Student: The target is the 16S rRNA (guanine(966)-N(2))-methyltransferase RsmD from Candidatus Saccharibacteria: MRVKLIAGKFGGRFIQAPPGSTTHPMGERVRSAMFDSLGEMVRGARVLDAFAGSGAIGLEALSRGAESVVFVERDRVAQRVIAENIANLGVDEQSIVIKTTVSNWLESMSVTEEFDIIFADPPYHNPQFSTVARLMGLLKPGGHMVLSHSGIGEVPIQNGIVVVDNRSYGGAHLTYFRKEISD

The starting minibinder is: GPVERLERIARNFAPSFVAIFLLQFADEGQAREHLATAQEAAARTGDPRLRRKLEEIIGFIRKRLQ

Predicted starting complex, target first:
């Protein structure tokens, strides 16, 4: 299965996706709308693709001028697909792949405010909102998270993190958060 | 080469992320190779900010090897 990168330096290129995906892939239209909404903040951004899947979201960010992407993915087949896509696009030095669950990764490290943009696209049947809330701690002041979800239930809430937009695309919802700049 | 590659990664990512990336499937021998590479990079760089990051990465690798 192939996924199209939409715009930027790799616009029109196809990447591989894992066969028999068990999660919802963010469709091309939704991904396009998401990056249009983020606009220029992607350029030069340090990005986290926290539930990476094929890596389409993080690789789209690199195509649109992101500085670097950390991909987190536990599935061994997806990990291999992401690594192959990274190599084929020649972005090895802008990419690292963390080969475990997000919750395990967070337990194994010191929290740092490192990312300008965090993408969280967890499986809708297991949205892991407590883990998503913990990821918000990795945002730089003024940084953004985009959460893809089913629209059911309340999205995570954290002090110093505000919702700045909500968009609906049928059964898919994108909530945009910004970390306030304090002091 | 591996020193140059580590230098570029260390510039772009937090030291803890780099250490996890290097070590996540490394055996002891591979971890010692990564340690040697990071030590060489730290010793040769003229950039004090990069040296500080590399020293943090070294610290994480040493802690794993204990």
């Amino acid at each position: 299965m192939r996924v199209k990168l939409i715009a930027g330096k790799f616009g029109g290129r196809f990447i591989q996706a894992p066969p028999g995906s068990t999660t919802h892939p963010m469709g091309e239209r939704v991904r396009s709308a998401m990056f249009d909404s983020l606009g220029e903040m992607v350029r030069g951004a340090r990005v986290l693709d926290a539930f990476a899947g094929s890596g389409a979201i993080g690789l789209e960010a690199l195509s649109r001028g992101a500085e670097s992407v950390v991909f987190v993915e536990r599935d061994r087949v997806a990990q291999r697909v992401i690594a192959e896509n990274i190599a084929n696009l020649g972005v090895d030095e802008q990419s690292i792949v963390i080969k475990t669950t997000v919750s395990n990764w967070l337990e194994s490290m010191s929290v740092t405010e490192e990312f300008d943009i965090i993408f969280a696209d967890p499986p809708y049947h297991n949205p892991q909102f407590s883990t998503v809330a913990r990821l918000m701690g990795l945002l730089k002041p003024g940084g953004h998270m985009v959460l893809s979800h089913s629209g059911i239930g309340e999205v995570p809430i954290q002090n110093g993190i505000v919702v700045v937009d909500n968009r609906s695309y049928g059964g898919a919802h994108l909530t945009y958060f910004r970390k306030e700049i304090s002091d | 080469g591996p020193v140059e590659r580590l230098e570029r990664i260390a510039r772009n990512f937090a030291p803890s992320f780099v250490a996890i990336f290097l070590l996540q499937f490394a055996d002891e021998g591979q971890a010692r190779e990564h340690l040697a590479t990071a030590q060489e990079a730290a010793a040769r760089t003229g950039d004090p900010r990069l040296r500080r990051k590399l020293e943090e990465i070294i610290g994480f690798i040493r802690k794993r090897l204990q």

Tutor: All structures and outcomes here are computed predictions, untested by experiment.

Student: How does the binder edit N12E look for predicted binding?

Tutor: N12, in helix 1, hydrogen-bonds through its backbone to target R46, and also bonds to the backbone of target E93. The outlook is poor: predicted binding deteriorates sharply, and no reliable pose emerges. The new negative charge may be repelled by target E67 and E93. The starting design remains the baseline.

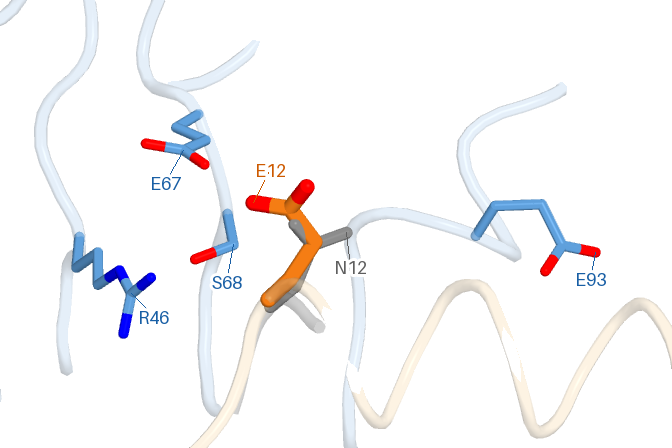
N12E is shown with the old side chain gray, the new one orange, and target R46, E67, S68 and E93 blue. Dashes in these pictures mark polar contacts in a single prediction; the description keeps to bonds found in a majority of the models.

Student: Rank N12R against the baseline: which is predicted to bind more strongly?

Tutor: This replaces the same asparagine beside target R46 and E93, and the variant is predicted to be stronger. Arginine keeps both hydrogen bonds, rests against target Q94 and forms a salt bridge with target E67, so complementary charge probably helps. This becomes the baseline.

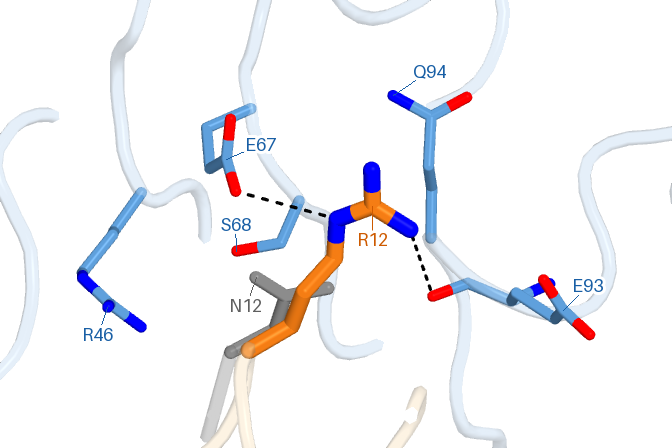
N12R is shown beside target R46, E67, E93 and Q94.

Student: What affinity change is expected for F21R?

Tutor: F21, in helix 2, lies against target I96. A large increase is expected. R21 retains that contact while adding a salt bridge to target D92 and hydrogen bonds to the D92 and S95 backbones. Its long stem apparently replaces the ring's packing while its tip reaches polar partners. Binder R5 also pairs with D92. The edit is carried forward.

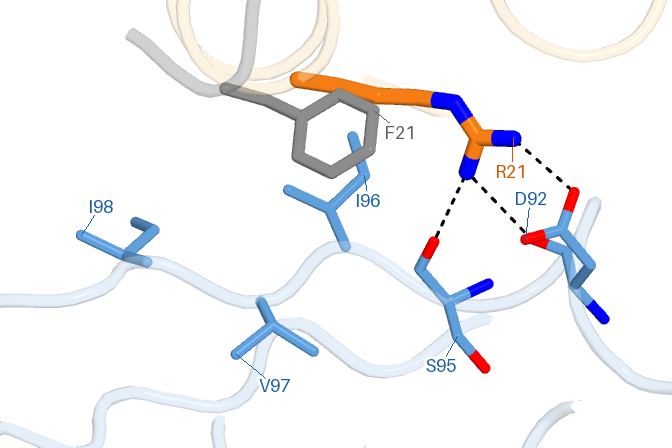
F21R is shown with target D92, S95 and I96.

Student: Is F13D expected to make the binder less sticky?

Tutor: F13, in the loop after helix 1, nestles among target S68, V70, Q94, S95 and I96. Yes, far less sticky, by prediction. The binder has no dependable placement, plausibly because a short, charged side chain cannot fill that partly hydrophobic site. F13 stays.

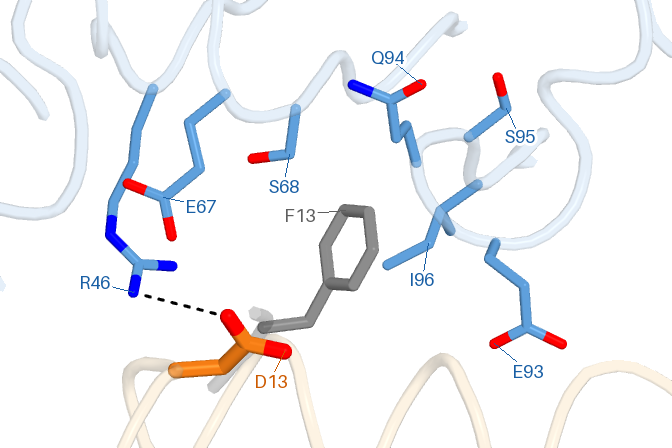
F13D is shown with target S68, Q94, S95 and I96.

Student: How does F60I affect the modelled bound state?

Tutor: F60, in helix 4, only grazes target S110. The modelled bound state is essentially unaltered. Isoleucine makes no lasting target contact, suggesting a peripheral position. The baseline keeps F60.

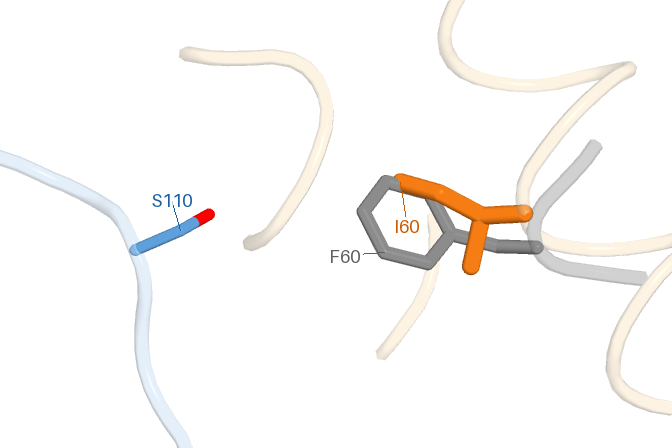
F60I is shown with target S110.

Student: How do F13R, A14L and F17M look together?

Tutor: F13 occupies its site by target V70 and I96, and A14 brushes target R46 and E114. F17, in helix 2, contacts target V70, I98, W105, V111, E114 and F115. Predicted binding deteriorates greatly, leaving no trustworthy pose. Losing F13 is a plausible cause, but this trial cannot separate the edits. None is kept.

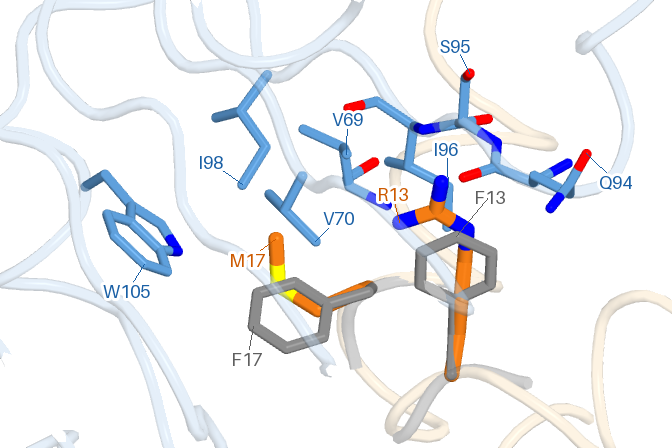
F17M and F13R are laid onto the earlier design's pose, beside target V70, I96, I98 and W105.

Student: Which is predicted to bind more strongly, the baseline or a variant with F13N, R21K and Q24V?

Tutor: F13 and R21 both touch target I96, with R21 also pairing with D92. Binder Q24 hydrogen-bonds to the backbones of target V97 and K99. The baseline is predicted to bind far more strongly, and stays. In a shifted pose, K21 preserves arginine's contacts, but N13 trades the ring's packing for a bond to target E93's backbone, and V24 merely touches target I98. The losses at 13 and 24 seem the likelier causes.

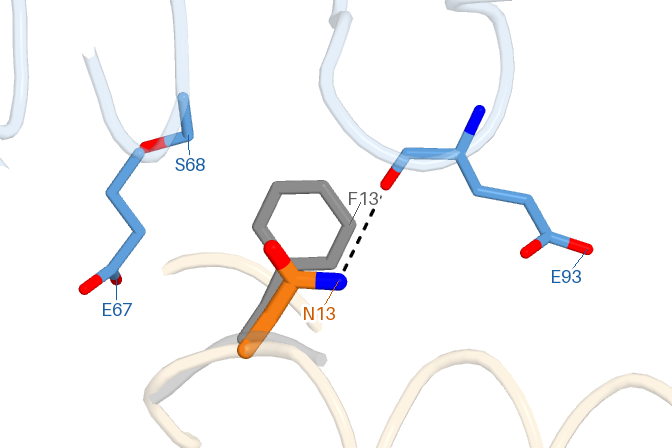
F13N is shown near target E67, S68 and E93, with the old binder laid onto the new pose.

Student: What is I9Y expected to do to affinity?

Tutor: I9, in helix 1, leans on target E93. A large decrease is predicted. Tyrosine adds hydrogen bonds to target D92 and touches I96, but binder R21 loses its bonds to the target's D92 and S95 backbones. The bulky ring may crowd out a more valuable neighbour. I9 stays.

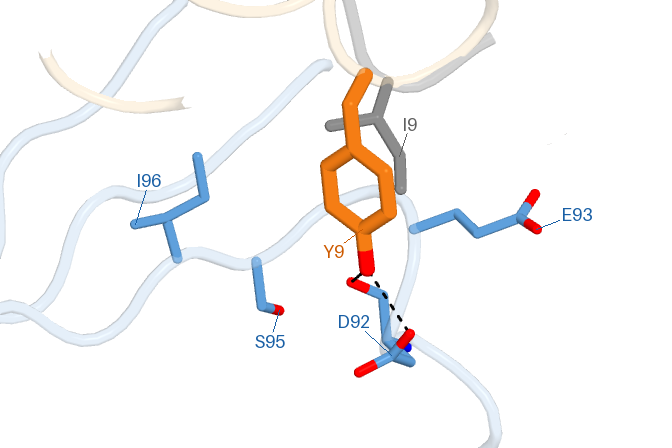
I9Y is shown with target D92, E93, S95 and I96.

Student: With I9M, F13H and F17D, is the binder predicted to become less sticky?

Tutor: I9 touches target E93, F13 the patch around I96, and F17 the patch around W105. Yes, it is predicted to be much less sticky. With no credible pose, there are no contacts to single out a cause. The baseline stands.

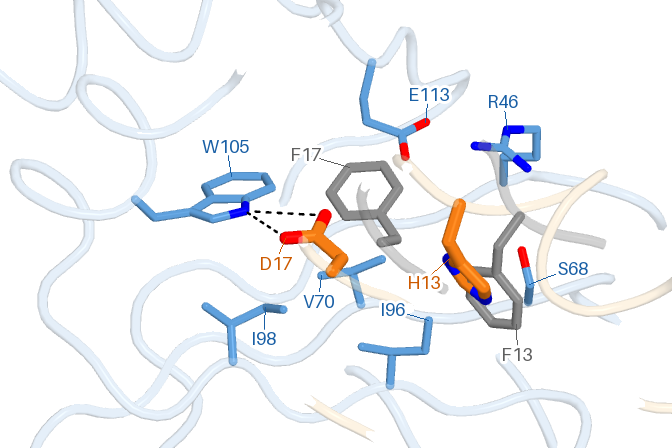
F13H and F17D are shown with target V70, I96, I98 and W105.

Student: How would you characterise the computed impact of R5K, F17D and F25D on the bound state?

Tutor: R5, in helix 1, pairs with target D92 and touches E93. F17 covers the patch around target W105, and F25, in the loop after helix 2, rests on target K99. The modelled bound state is greatly stabilised. K5 keeps arginine's contacts. D17 covers less surface, but still touches target I98 and W105 and now hydrogen-bonds to W105. D25 gains a salt bridge with K99.

The new polar pairings may explain the gain, though no edit is isolated. F17D also appears in the previous trial, but this result suggests it need not be harmful in itself. All three edits enter the baseline.

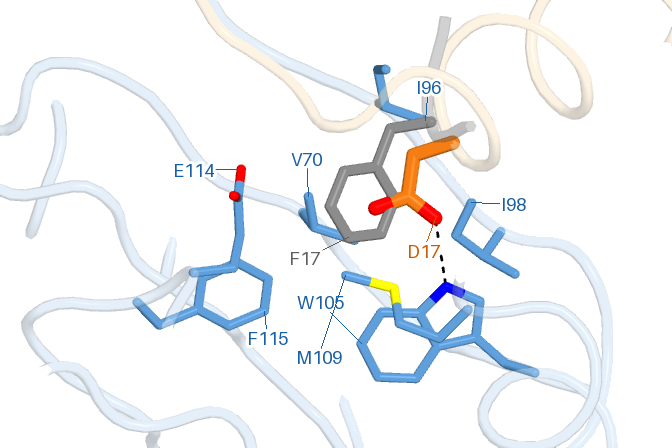
F17D is shown with target V70, I98, W105 and F115.

Student: How does F13H look on its own?

Tutor: F13 still contacts target S68, V70 and Q94 through I96. It looks poor: predicted binding deteriorates. Histidine keeps S95 and I96 and bonds to target E93's backbone, but loses the remaining packing. A smaller, more polar ring seems only a partial substitute, and F13 stays.

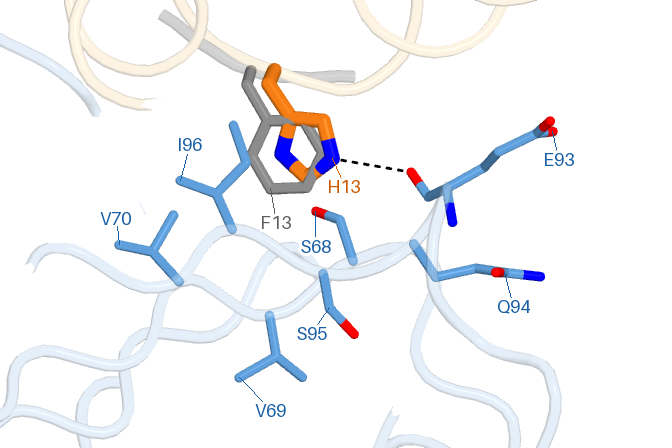
F13H is shown with target S68, V70, E93, S95 and I96.

Student: Which is predicted to be stronger, R11M or the baseline?

Tutor: R11, in helix 1, hardly reaches target R46. Neither; they are predicted to be equivalent. M11 bonds to R46 through its backbone, which probably asks little of the side chain. The edit is not kept.

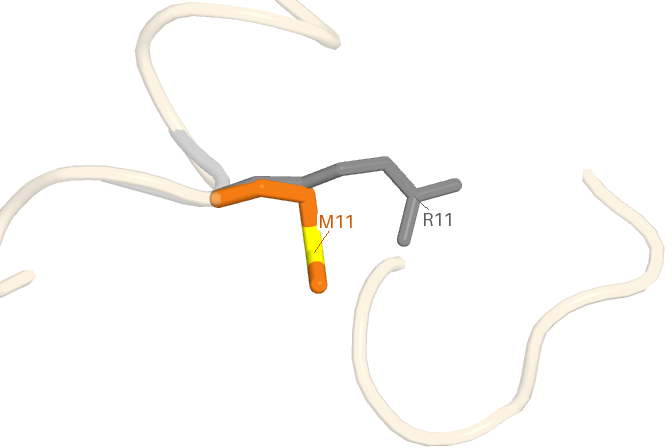
R11M is shown with no target residue close enough to draw.

Student: What is the expected affinity change for S16T?

Tutor: S16, in helix 2, hydrogen-bonds to the side chain and backbone of target S110. No change to speak of is expected. Threonine loses those bonds and only skims target S108, M109 and S110, so the contacts do not explain the tie. S16 stays.

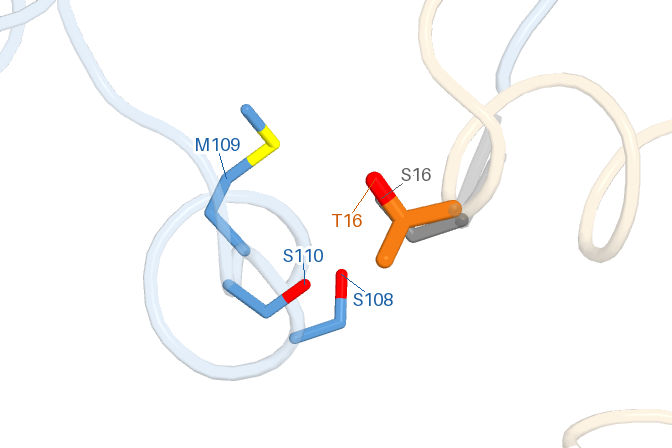
S16T is shown with target S108, M109 and S110.

Student: Is the reversal R12N expected to make the binder less sticky?

Tutor: R12 pairs with target E67, bonds to R46 and E93, and touches S68 and Q94. No, it is predicted to be about equally sticky. Asparagine now hydrogen-bonds to target E67 and, through its own backbone, to S68. Those bonds, absent at the start, may compensate, so arginine's earlier advantage seems to depend on context. The baseline keeps R12.

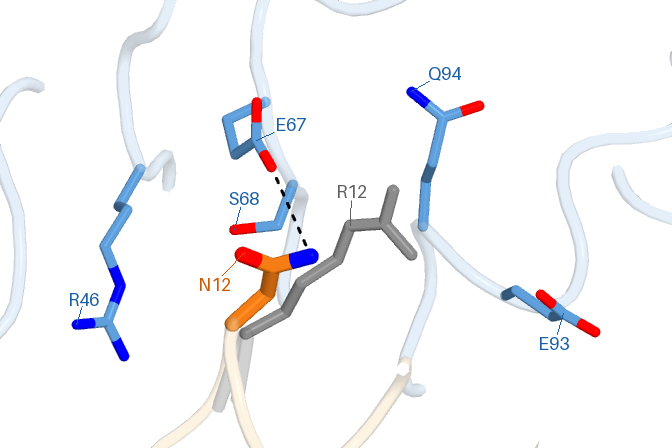
R12N is shown with target R46, E67, S68 and E93.

Student: What do I9G, R12N and D17W do to the modelled bound state?

Tutor: I9 touches target E93, R12 pairs with target E67, and D17 bonds to target W105. The modelled bound state is strongly destabilised. W17 packs broadly and hydrogen-bonds to target E114, but G9 makes no steady contact. Binder K5 loses its salt bridge to target D92, and binder R21 its bond to that residue's backbone. Glycine may loosen helix 1, or tryptophan may be too bulky; the trial cannot tell which. None is kept.

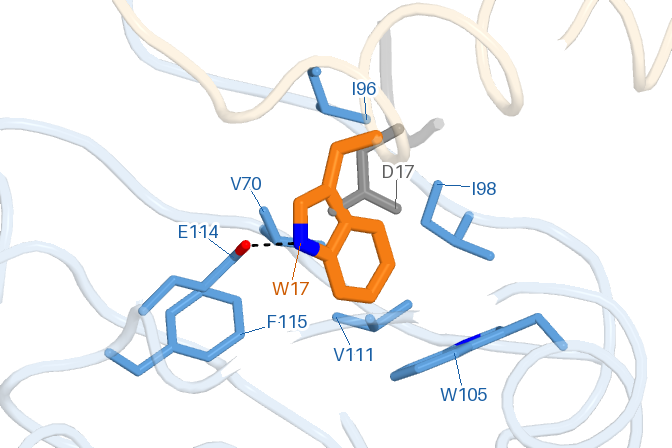
D17W is shown with target I98, W105, E114 and F115.

Student: Which design is best overall?

Tutor: The baseline carrying R5K, N12R, F17D, F21R and F25D, which is predicted to bind far better than the start: GPVEKLERIARRFAPSDVAIRLLQDADEGQAREHLATAQEAAARTGDPRLRRKLEEIIGFIRKRLQ

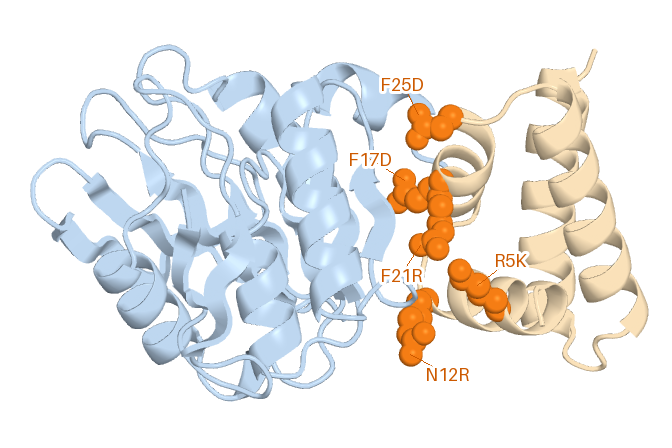
The final complex shows the target pale blue, the binder pale orange, and side chains differing from the start as orange spheres.

Student: What does this target want from a binder?

Tutor: The predictions favor phenylalanine at binder position 13, against target V70 and I96, with well-matched polar partners around it. Position 21 suits a long, positive side chain that lies along target I96 and reaches D92. Arginine at 12 complements target E67, although asparagine can serve in the improved design. Lysine at 5 and aspartates at 17 and 25 are favored as a set, facing target D92, W105 and K99 respectively. Keeping I9 and Q24 looks prudent, though Q24 is only changed alongside other edits.

The predictions disfavor replacing F13, putting negative charge at 12, or crowding R21 with a large ring at 9. The edits at 11, 16 and 60 matter little. Extra contacts at one position appear to be a poor trade when they disturb the bonds around target D92.